Tuning an antibody against a Pinibacter DUF4783 protein

The target is a DUF4783 domain-containing protein from Pinibacter. The site lies mostly on its beta strands, where aromatic and aliphatic side chains sit among charged ones. The binder is an antibody Fv made of heavy-chain (HC) and light-chain (LC) variable domains.

Target sequence: MKLSIIGLLLTVFLVVNRDPKPEVAEMDSIVTALKYGDAGMLSRFFDSRIDIELPDKSDNFSRVQAQMILKDFFTNNVVQDFEIKHKGEKSGSQYCIGILMTKSGKYRTTLFMKQKGDKQLLQEISFQFTE

Starting binder: VH: QVQLQQSGPEVVKPGASVKMSCKASGYTFTDYAMHWVRQKPGQGLDWIGYIDPEDGDTDYDEKFKGKATLTSDTSTSTAYMELSSLRSEDTAVYYCARQKFGMVFLRILGYWGQGTLVTVSS VL: DIVMTQSPDSLAVSLGERVTMNCKSSQSLFDEETGTIDLAWYQQKPGQSPKLLIYWAELRNSGVPDRFSGSGSGTDFTLTISSVQAEDVAVYYCQQGYSGITFGGGTKLEIK

Structure prediction before any mutation:
């Protein structure tokens, strides 16, 4: 499934009017959204429903509910930075594990994206308090 | 809130079959694999297998192939396990357990049902 | 087939003591494709279902008290309880997730 985005610029010339699949760009956008605590930017990657785990609860939310839940989380945990620890891909799915650094502490953040059609969509995101 | 509610206890005779259920709620049923685990009285945990409700894919530990059959019903968010040709050594508590993450290869059992006791009595 | 060996089979400690229990796998549990160490720990209190404590060798699951910690890599893993409390009476199981699932035989913790 995966072709290097950078190494595929020549492929764009060979394929009529098809955008390359920018797995690096999608992950870069999610990392940026996490760095700014921007639930609205994150919501662009939500599936119709998303599973969210917070320290005190785990539940399934609609896109609108998920945006509100994450906005409240970032309001109560002002984000300073996000550091990627691991990322990978297997069987058409992508995951990322990182550390969300906030004024109220650090959270291990795990996110899981699944390929649906031509898009990578966020299926699950978790925050676990670590410090 | 993830919950797994298992069917009640069963008492059966040797040679019979039993089908038990695990009703899931609080999450998207088709996004997570459901595993089954056996615990014989006073003993440890034995993995039986899993089902991926999205496509019905299953895998079993070798010793349960032909013994256990895993199915699911996405319309009721319920996973099932059928055990066939029961013998007295199949007396155990049987748990369903949902994976913590939606990627099938991340085999971490994050949520567990209360267990179903199956007693095989001659 | 990955064999998981736990030791000791049982131990009894006083309240507030530090407890260490061990788990050894017959092969490395580091998965190069996922970048994870596929080792988890479970607690099973008397009459209850198992409960996930630690995953990927060292990460505490949500709601697990800070006194529980996991460590190790490769084939040798440790679960530590820094100050044992009465509610920690349980059997503790390690589990590999690298190839299928295999549980260790368990370590029973009692208060003396």
């Amino acid at each position: 499934m995966k072709l290097s985005i950078i190494g595929l610029l020549l492929t764009v010339f060979l394929v009529v009017n098809r955008d390359p699949k920018p797995e690096v760009a999608e992950m870069d956008s999610i990392v940026t959204a996490l760095k700014y605590g921007d639930a609205g930017m994150l919501s662009r990657f939500f599936d119709s429903r998303i599973d969210i785990e917070l320290p005190d609860k785990s539940d399934n939310f609609s896109r609108v509910q998920a945006q509100m839940i994450l906005k409240d989380f970032f309001t109560n945990n002002v984000v300073q930075d996000f550091e990627i620890k691991h990322k990978g891909e297997k069987s058409g799915s992508q995951y990322c594990i990182g550390i969300l650094m906030t004024k109220s502490g650090k959270y291990r953040t795990t996110l899981f994206m699944k390929q649906k059609g031509d898009k990578q969509l966020l299926q699950e995101i978790s925050f676990q308090f670590t410090e | 809130q993830v919950q797994l509610q298992q069917s009640g206890p069963e008492v059966v005779k040797p040679g019979a079959s039993v089908k038990m259920s695990c009703k899931a709620s609080g999450y998207t049923f088709t996004d997570y694999a459901m595993h089954w685990v056996r615990q014989k009285p006073g003993q440890g945990l034995d993995w039986i297998g899993y089902i991926d409700p999205e496509d019905g894919d299953t895998d079993y530990d070798e010793k349960f192939k032909g013994k256990a059959t895993l199915t699911s019903d996405t319309s009721t968010s319920t996973a099932y396990m059928e055990l066939s040709s029961l013998r007295s050594e199949d007396t155990a508590v049987y748990y369903c357990a949902r994976q913590k993450f939606g990627m099938v290869f991340l085999r971490i059992l994050g949520y567990w049902g209360q267990g179903t006791l199956v007693t095989v009595s001659s | 087939d990955i064999v998981m060996t736990q030791s000791p089979d049982s131990l009894a400690v006083s309240l507030g003591e530090r407890v260490t229990m061990n788990c050894k796998s017959s092969q490395s549990l580091f998965d190069e494709e996922t970048g994870t160490i596929d080792l988890a720990w479970y607690q099973q209190k008397p009459g209850q279902s198992p409960k996930l404590l630690i995953y990927w060798a060292e990460l505490r699951n949500s709601g697990v008290p800070d006194r529980f910690s996991g460590s190790g890599s490769g084939t040798d893993f440790t679960l530590t309880i820094s100050s044992v409390q009465a509610e920690d009476v349980a059997v503790y199981y390690c589990q590999q997730g690298y190839s299928g699932i295999t549980f260790g035989g368990g370590t029973k913790l009692e208060i003396k």

Every structure and binding outcome here comes from computation, not measurement. Numbering is sequential along each chain shown and follows no antibody scheme. Binder residues carry HC or LC, and numbered residues without that label belong to the target.

In the starting model, the third HC loop (CDR-H3) lies across the target's Tyr95, Thr110 and Phe112. Salt bridges join HC Lys100 to Glu53, HC Glu54 to Lys114, and LC Glu33 to Lys90.

1. How does predicted binding shift, if at all, with HC G102R and HC M103F? Result: It shifts downward. In the starting design, the backbone of HC Gly102 hydrogen-bonds to Glu124, while HC Met103 rests against Ser93, Tyr95 and Phe112. The mutant cannot be placed reliably on the target, so its contacts are unknown. A long, charged arginine may suit this partly hydrophobic patch poorly, or a rigid ring may fit less well than flexible methionine. The starting design stays.

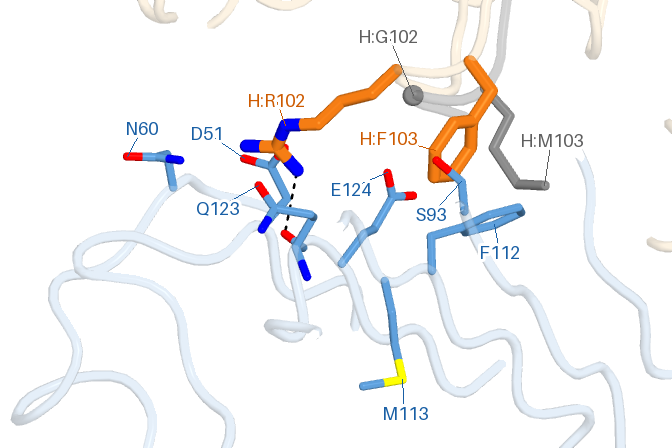
HC G102R and HC M103F near the target's Ser93, Phe112 and Glu124, with old side chains gray, new ones orange and target residues blue. Dashes in these pictures mark polar contacts in a single prediction; a bond that most other predictions lack is treated as absent in the text.

2. Is the mutant with HC V104S and LC N61H predicted to strengthen or weaken binding? Result: Predicted to strengthen it. HC position 104, in CDR-H3, makes no lasting contact as valine or serine. In CDR-L2, LC Asn61 grazes Glu53 and Gln128, and the histidine grazes only Glu53. Elsewhere, HC Asp31 gains a backbone hydrogen bond to Lys114 and a salt bridge to Lys116, HC Phe101 trades Thr110 for Phe112, and HC Tyr32 loses its hydrogen bond to Glu124. The benefit may be indirect, since the replaced residues' own contacts do not explain it. Both replacements are carried forward.

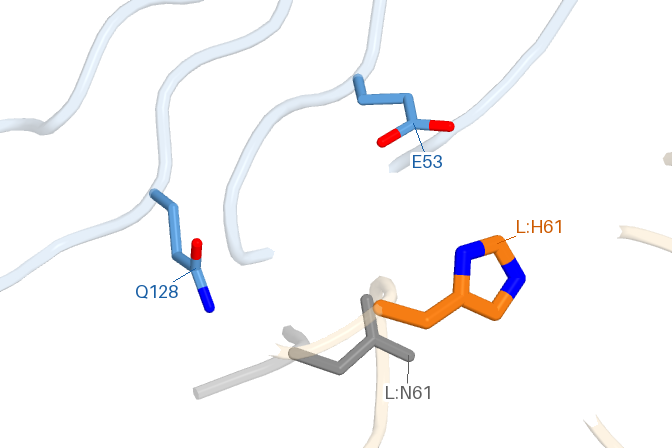
LC N61H beside the target's Glu53 and Gln128.

3. After HC G102F and LC E32D, does the binder hold the target more or less tightly? Result: More tightly, the prediction suggests. HC Phe102 keeps the backbone hydrogen bond to Glu124 and adds packing against Phe112 and Lys114. LC position 32, in CDR-L1, goes from no stable contact to brushing His86. HC Asp31 swaps its recent gains for a salt bridge to Lys114, HC Phe105 reaches Tyr95, and the LC Glu33 backbone bonds to His86, while LC Thr34 loses its backbone bond to Tyr95. A ring lying against another ring and lysine's hydrocarbon stem is a plausible source of the gain, though this mutant does not isolate it. Both replacements join the best design so far.

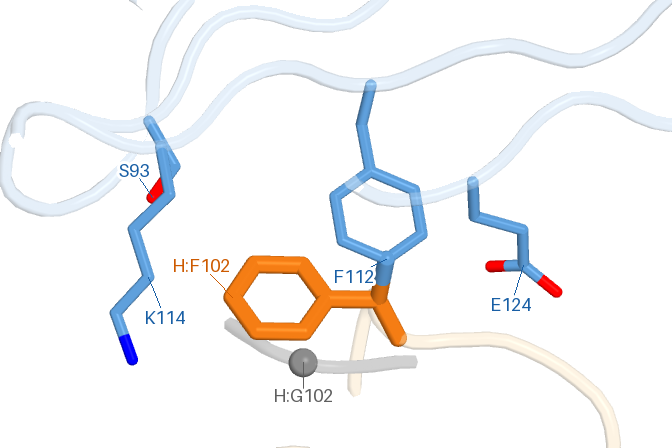
HC G102F among the target's Ser93, Phe112, Lys114 and Glu124.

4. With HC F105N and LC S62Y, is this a worse binder than the best design so far? Result: Yes, it is predicted to bind far worse. HC Phe105, in CDR-H3, lies against Lys90 and Tyr95. LC Ser62, in CDR-L2, nestles against Glu53, bonds to it through its own backbone, and hydrogen-bonds to the backbones of Leu54 and Lys57. The mutant yields no trustworthy bound arrangement. Asparagine probably gives up hydrophobic packing, and tyrosine may be too bulky for the serine's niche, but their effects cannot be separated. Neither is kept.

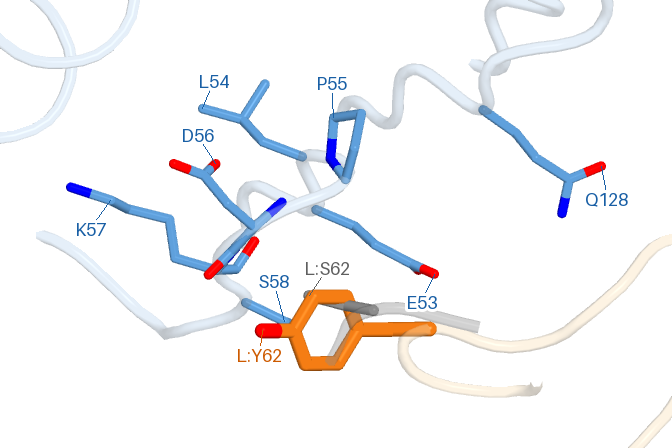
LC S62Y beside the target segment from Glu53 to Ser58.

5. After LC D32N and LC E33I, how well does this binder bind? Result: Less well than before, by prediction. LC Asp32 lightly touches His86, whereas the asparagine has no persistent partner. LC Ile33 retains the glutamate's backbone hydrogen bond to His86. Farther off, HC Phe105 loses its packing with Lys90, and HC Tyr111 loses a hydrogen bond to Ser58. Both replacements remove negative charge from CDR-L1, which may reduce its attraction to the area around Lys90. The mutant is set aside.

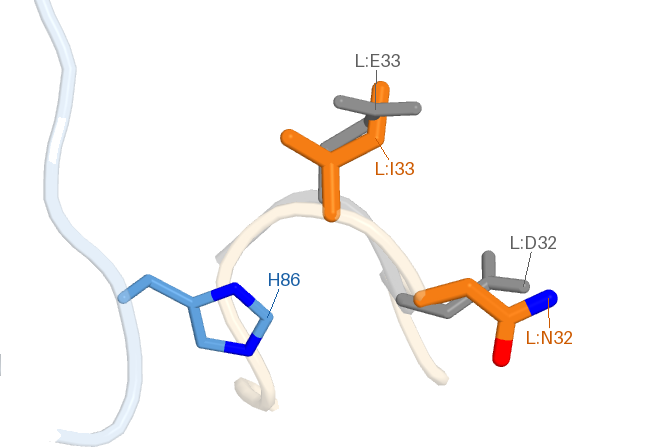
LC D32N and LC E33I with the target's His86.

6. Which way, if either, does predicted binding move with HC F102R and HC S104V? Result: It moves sharply downward. The ring that meets Phe112 and Lys114 is gone, and no dependable complex emerges to show whether the backbone bond to Glu124 survives. HC Ser104 has no regular contact to lose, and valine is accommodated there in the starting design. Suspicion therefore falls mainly on the arginine, which also appears in mutant 1, although neither mutant tests it alone. The best design so far is unchanged.

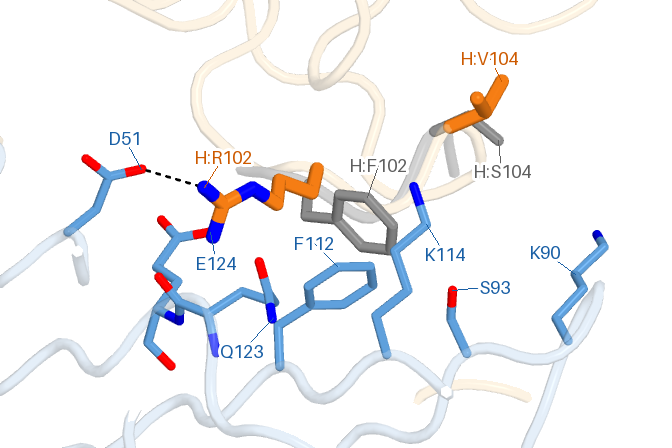
HC F102R and HC S104V with target residues including Lys90, Phe112, Lys114 and Glu124.

7. Are LC H61R and LC S62F together predicted to strengthen or weaken binding? Result: Predicted to weaken it. In the best design so far, LC His61 hydrogen-bonds to Glu53, but arginine finds no stable partner despite its complementary charge. LC Phe62 leans on Asp56, Lys57 and Ser58 without the serine's hydrogen bonds. The backbone bond between LC Gly63 and Pro55 also disappears, as does the bond from HC Tyr111 to Ser58. Added bulk seems a poor exchange for hydrogen bonding along this polar stretch. Both replacements are dropped.

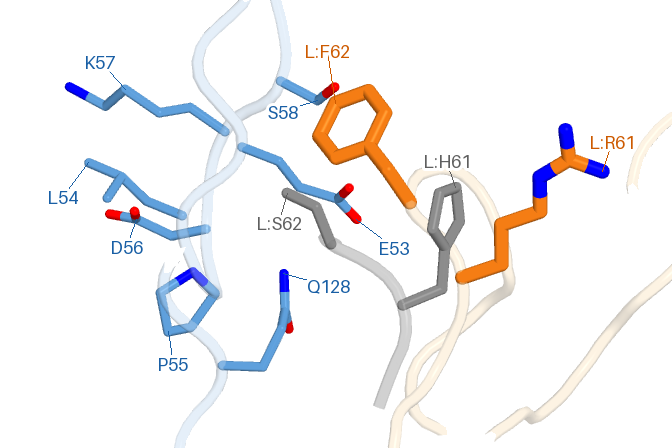
LC H61R and LC S62F with the target's Glu53 through Ser58 and Gln128.

8. After HC F102E, does the binder grip the target more or less firmly? Result: Far less firmly, as modelled. This lone replacement removes the ring lying against Phe112 and Lys114, and the mutant's position on the target is too uncertain to read. Glutamate could in principle pair with Lys114, but it would also bring a negative charge close to Glu124 and the nonpolar Phe112. Taken with the arginine mutants, this suggests that neither charge suits the spot. HC Phe102 stays.

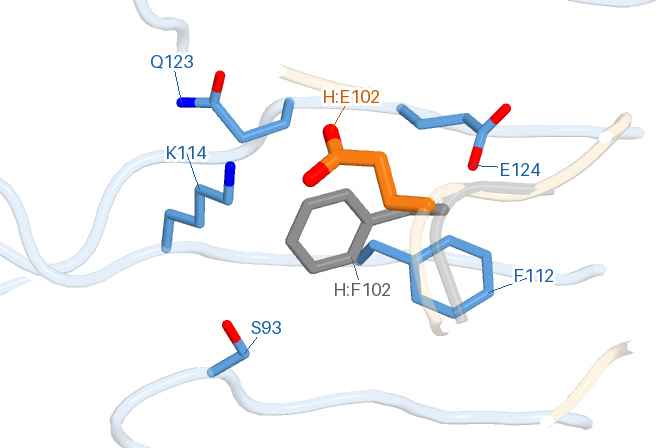
HC F102E near the target's Phe112, Lys114 and Glu124.

9. Does LC E33H leave a worse binder than the best design so far? Result: Yes, it is expected to bind worse. Histidine makes the same backbone hydrogen bond to His86 as glutamate, so the contacts do not explain the decline. As with isoleucine in mutant 5, the loss of negative charge may matter, given that LC Glu33 pairs with Lys90 in the starting model. The glutamate is retained.

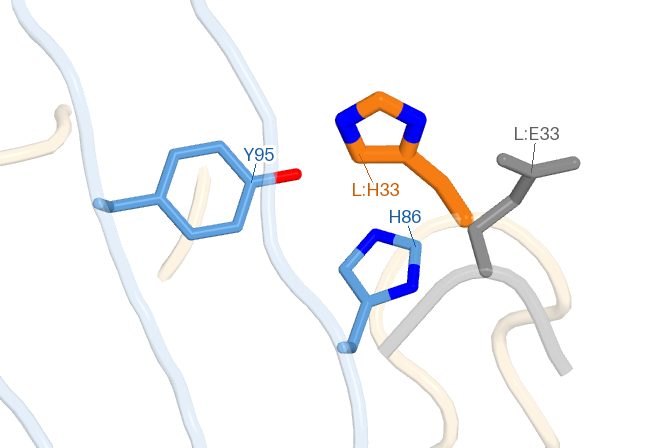
LC E33H with the target's His86 and Tyr95.

10. With HC K100F and LC E33W, how well does the binder bind? Result: Much less well than before, according to the prediction. HC Lys100, in CDR-H3, forms a salt bridge with Glu53 that phenylalanine cannot make. LC Glu33, whose backbone bonds to His86, becomes large and neutral. No convincing placement is found for the mutant. Lost charge complementarity at either position could be responsible, and neither replacement goes forward.

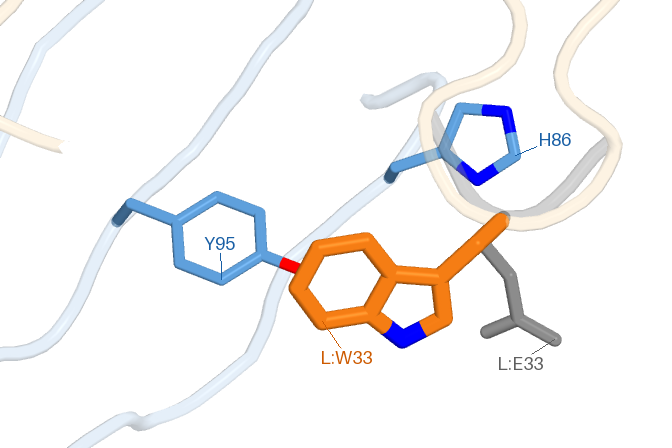
LC E33W, with the mutant laid onto the earlier design's pose, near the target's His86 and Tyr95.

11. How does computed binding shift, if at all, with HC F102G and LC H61N? Result: It shifts downward. Both positions return to their starting residues. HC Gly102 keeps the backbone bond to Glu124 but has no side chain to lay against Phe112 and Lys114. LC Asn61 only skims Glu53 and Gln128, where histidine hydrogen-bonds to Glu53. Elsewhere, HC Gln1 and HC Tyr27 gain packing with Asp59 and Asn60 respectively, and HC Asp31 approaches the like-charged Asp47. At least one of HC Phe102 and LC His61 thus appears useful, and both remain.

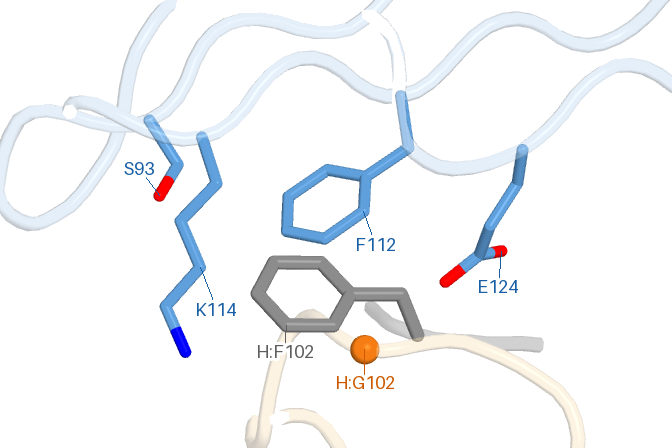
HC F102G with the target's Ser93, Phe112, Lys114 and Glu124.

12. Is the mutant with HC D31T and HC F102V predicted to bind more strongly or more weakly? Result: Predicted to bind more weakly. In CDR-H1, the salt bridge from HC Asp31 to Lys114 gives way to faint threonine contacts with Lys114 and Gln123. HC Val102 preserves the backbone bond to Glu124 but no longer packs with Phe112 or Lys114, presumably because it is too short. HC Met103 also loses its packing with Tyr95. Both replacements loosen contact with Lys114, so either may contribute, and neither is adopted.

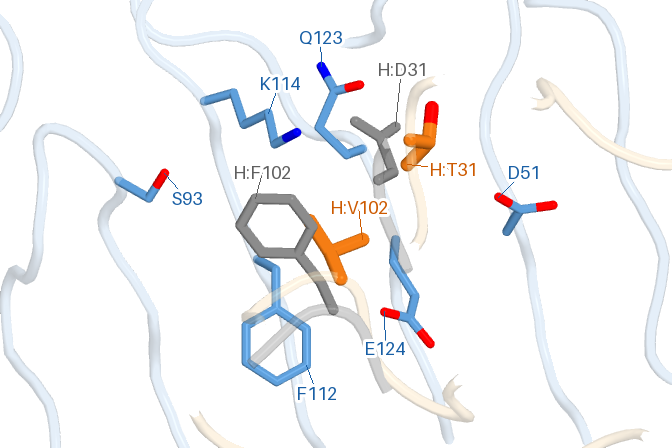
HC D31T and HC F102V near the target's Asp51, Phe112, Lys114, Gln123 and Glu124.

13. After HC F101G, does the binder hold the target more or less tightly? Result: Far less tightly, in the prediction. HC Phe101 only brushes Thr110, Glu124 and Ser126, and glycine still brushes Glu124. HC Tyr32 loses its packing with Glu124 and HC Asp31 nears Asp47, while HC Val2 gains a backbone bond to Asp59 and HC Tyr27 meets Asn60. These changes hardly account for so large a drop. The ring may help hold CDR-H3 in shape, whereas glycine may leave the loop too flexible. The phenylalanine stays.

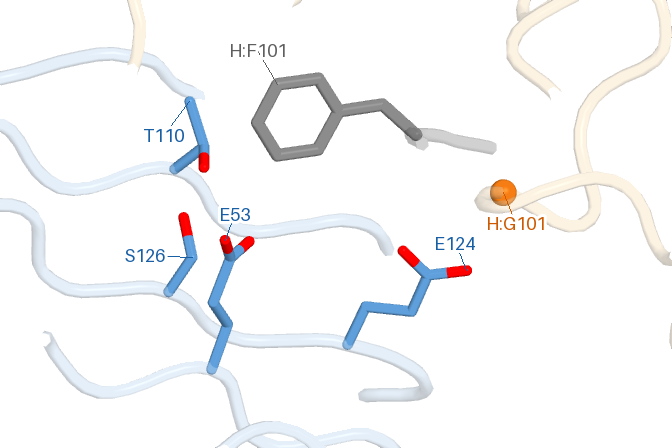
HC F101G with the target's Glu53, Thr110, Glu124 and Ser126.

14. Is the LC I37D mutant a worse binder than the best design so far? Result: No, it is predicted to bind better. Neither isoleucine nor aspartate at this CDR-L1 position stays in touch with the target. HC Met103 gains packing with Gln94, and LC Glu33 loses its backbone bond to His86. Direct contacts leave the gain unexplained, though a change in the loop's shape or charge could be involved. The replacement is kept.

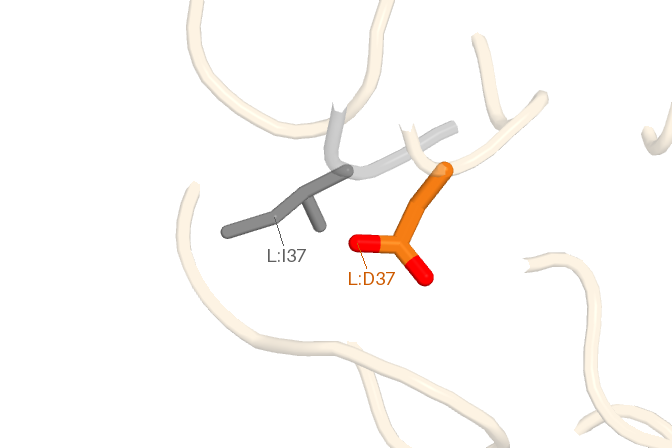
LC I37D, with no target residue close enough to be drawn.

The best design overall is mutant 14, which carries HC G102F, HC V104S, LC E32D, LC I37D and LC N61H. It is predicted to bind far better than the starting design, and its interface is modelled with moderate confidence.

Final binder: VH: QVQLQQSGPEVVKPGASVKMSCKASGYTFTDYAMHWVRQKPGQGLDWIGYIDPEDGDTDYDEKFKGKATLTSDTSTSTAYMELSSLRSEDTAVYYCARQKFFMSFLRILGYWGQGTLVTVSS VL: DIVMTQSPDSLAVSLGERVTMNCKSSQSLFDDETGTDDLAWYQQKPGQSPKLLIYWAELRHSGVPDRFSGSGSGTDFTLTISSVQAEDVAVYYCQQGYSGITFGGGTKLEIK

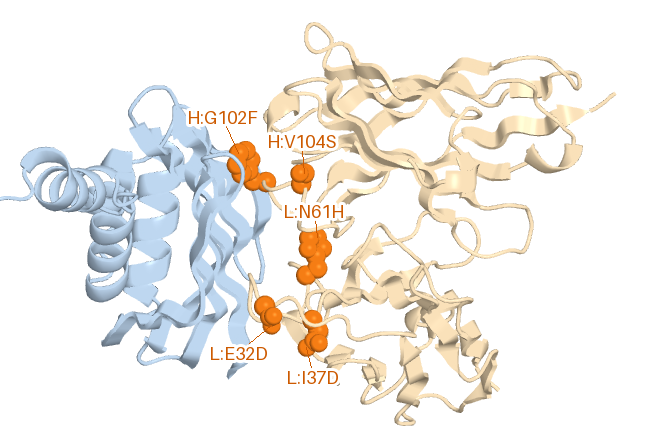
The whole final complex, with the target pale blue, the binder pale orange and side chains that differ from the start as orange spheres.

What does this target want from a binder? The predictions favor a hydrophobic CDR-H3 over the target's Tyr95 and Phe112. HC position 102 does best with phenylalanine, which reaches Phe112 and Lys114 while its backbone bonds to Glu124. HC Phe101 is strongly preferred to glycine. HC Met103, HC Phe105 and HC Leu106 complete this packing in the final model, although none is tested alone.

Around that patch, the predictions favor complementary charges and hydrogen bonds. HC Lys100 and LC His61 engage Glu53, HC Asp31 and HC Glu54 pair with Lys114, and LC Glu33 pairs with Lys90 in the final model. Small, polar LC Ser62 bonds to the target backbone at Leu54, Pro55 and Lys57. Aspartate is favored over isoleucine at LC position 37, even without direct contact.

The predictions argue against charged or short residues at HC position 102, glycine at HC position 101, aromatic bulk at LC position 62, and removing the charges that face Glu53, Lys90 and Lys114. Several of these lessons rest on paired replacements, so the firmest are those from single changes at HC positions 101 and 102 and LC positions 33 and 37.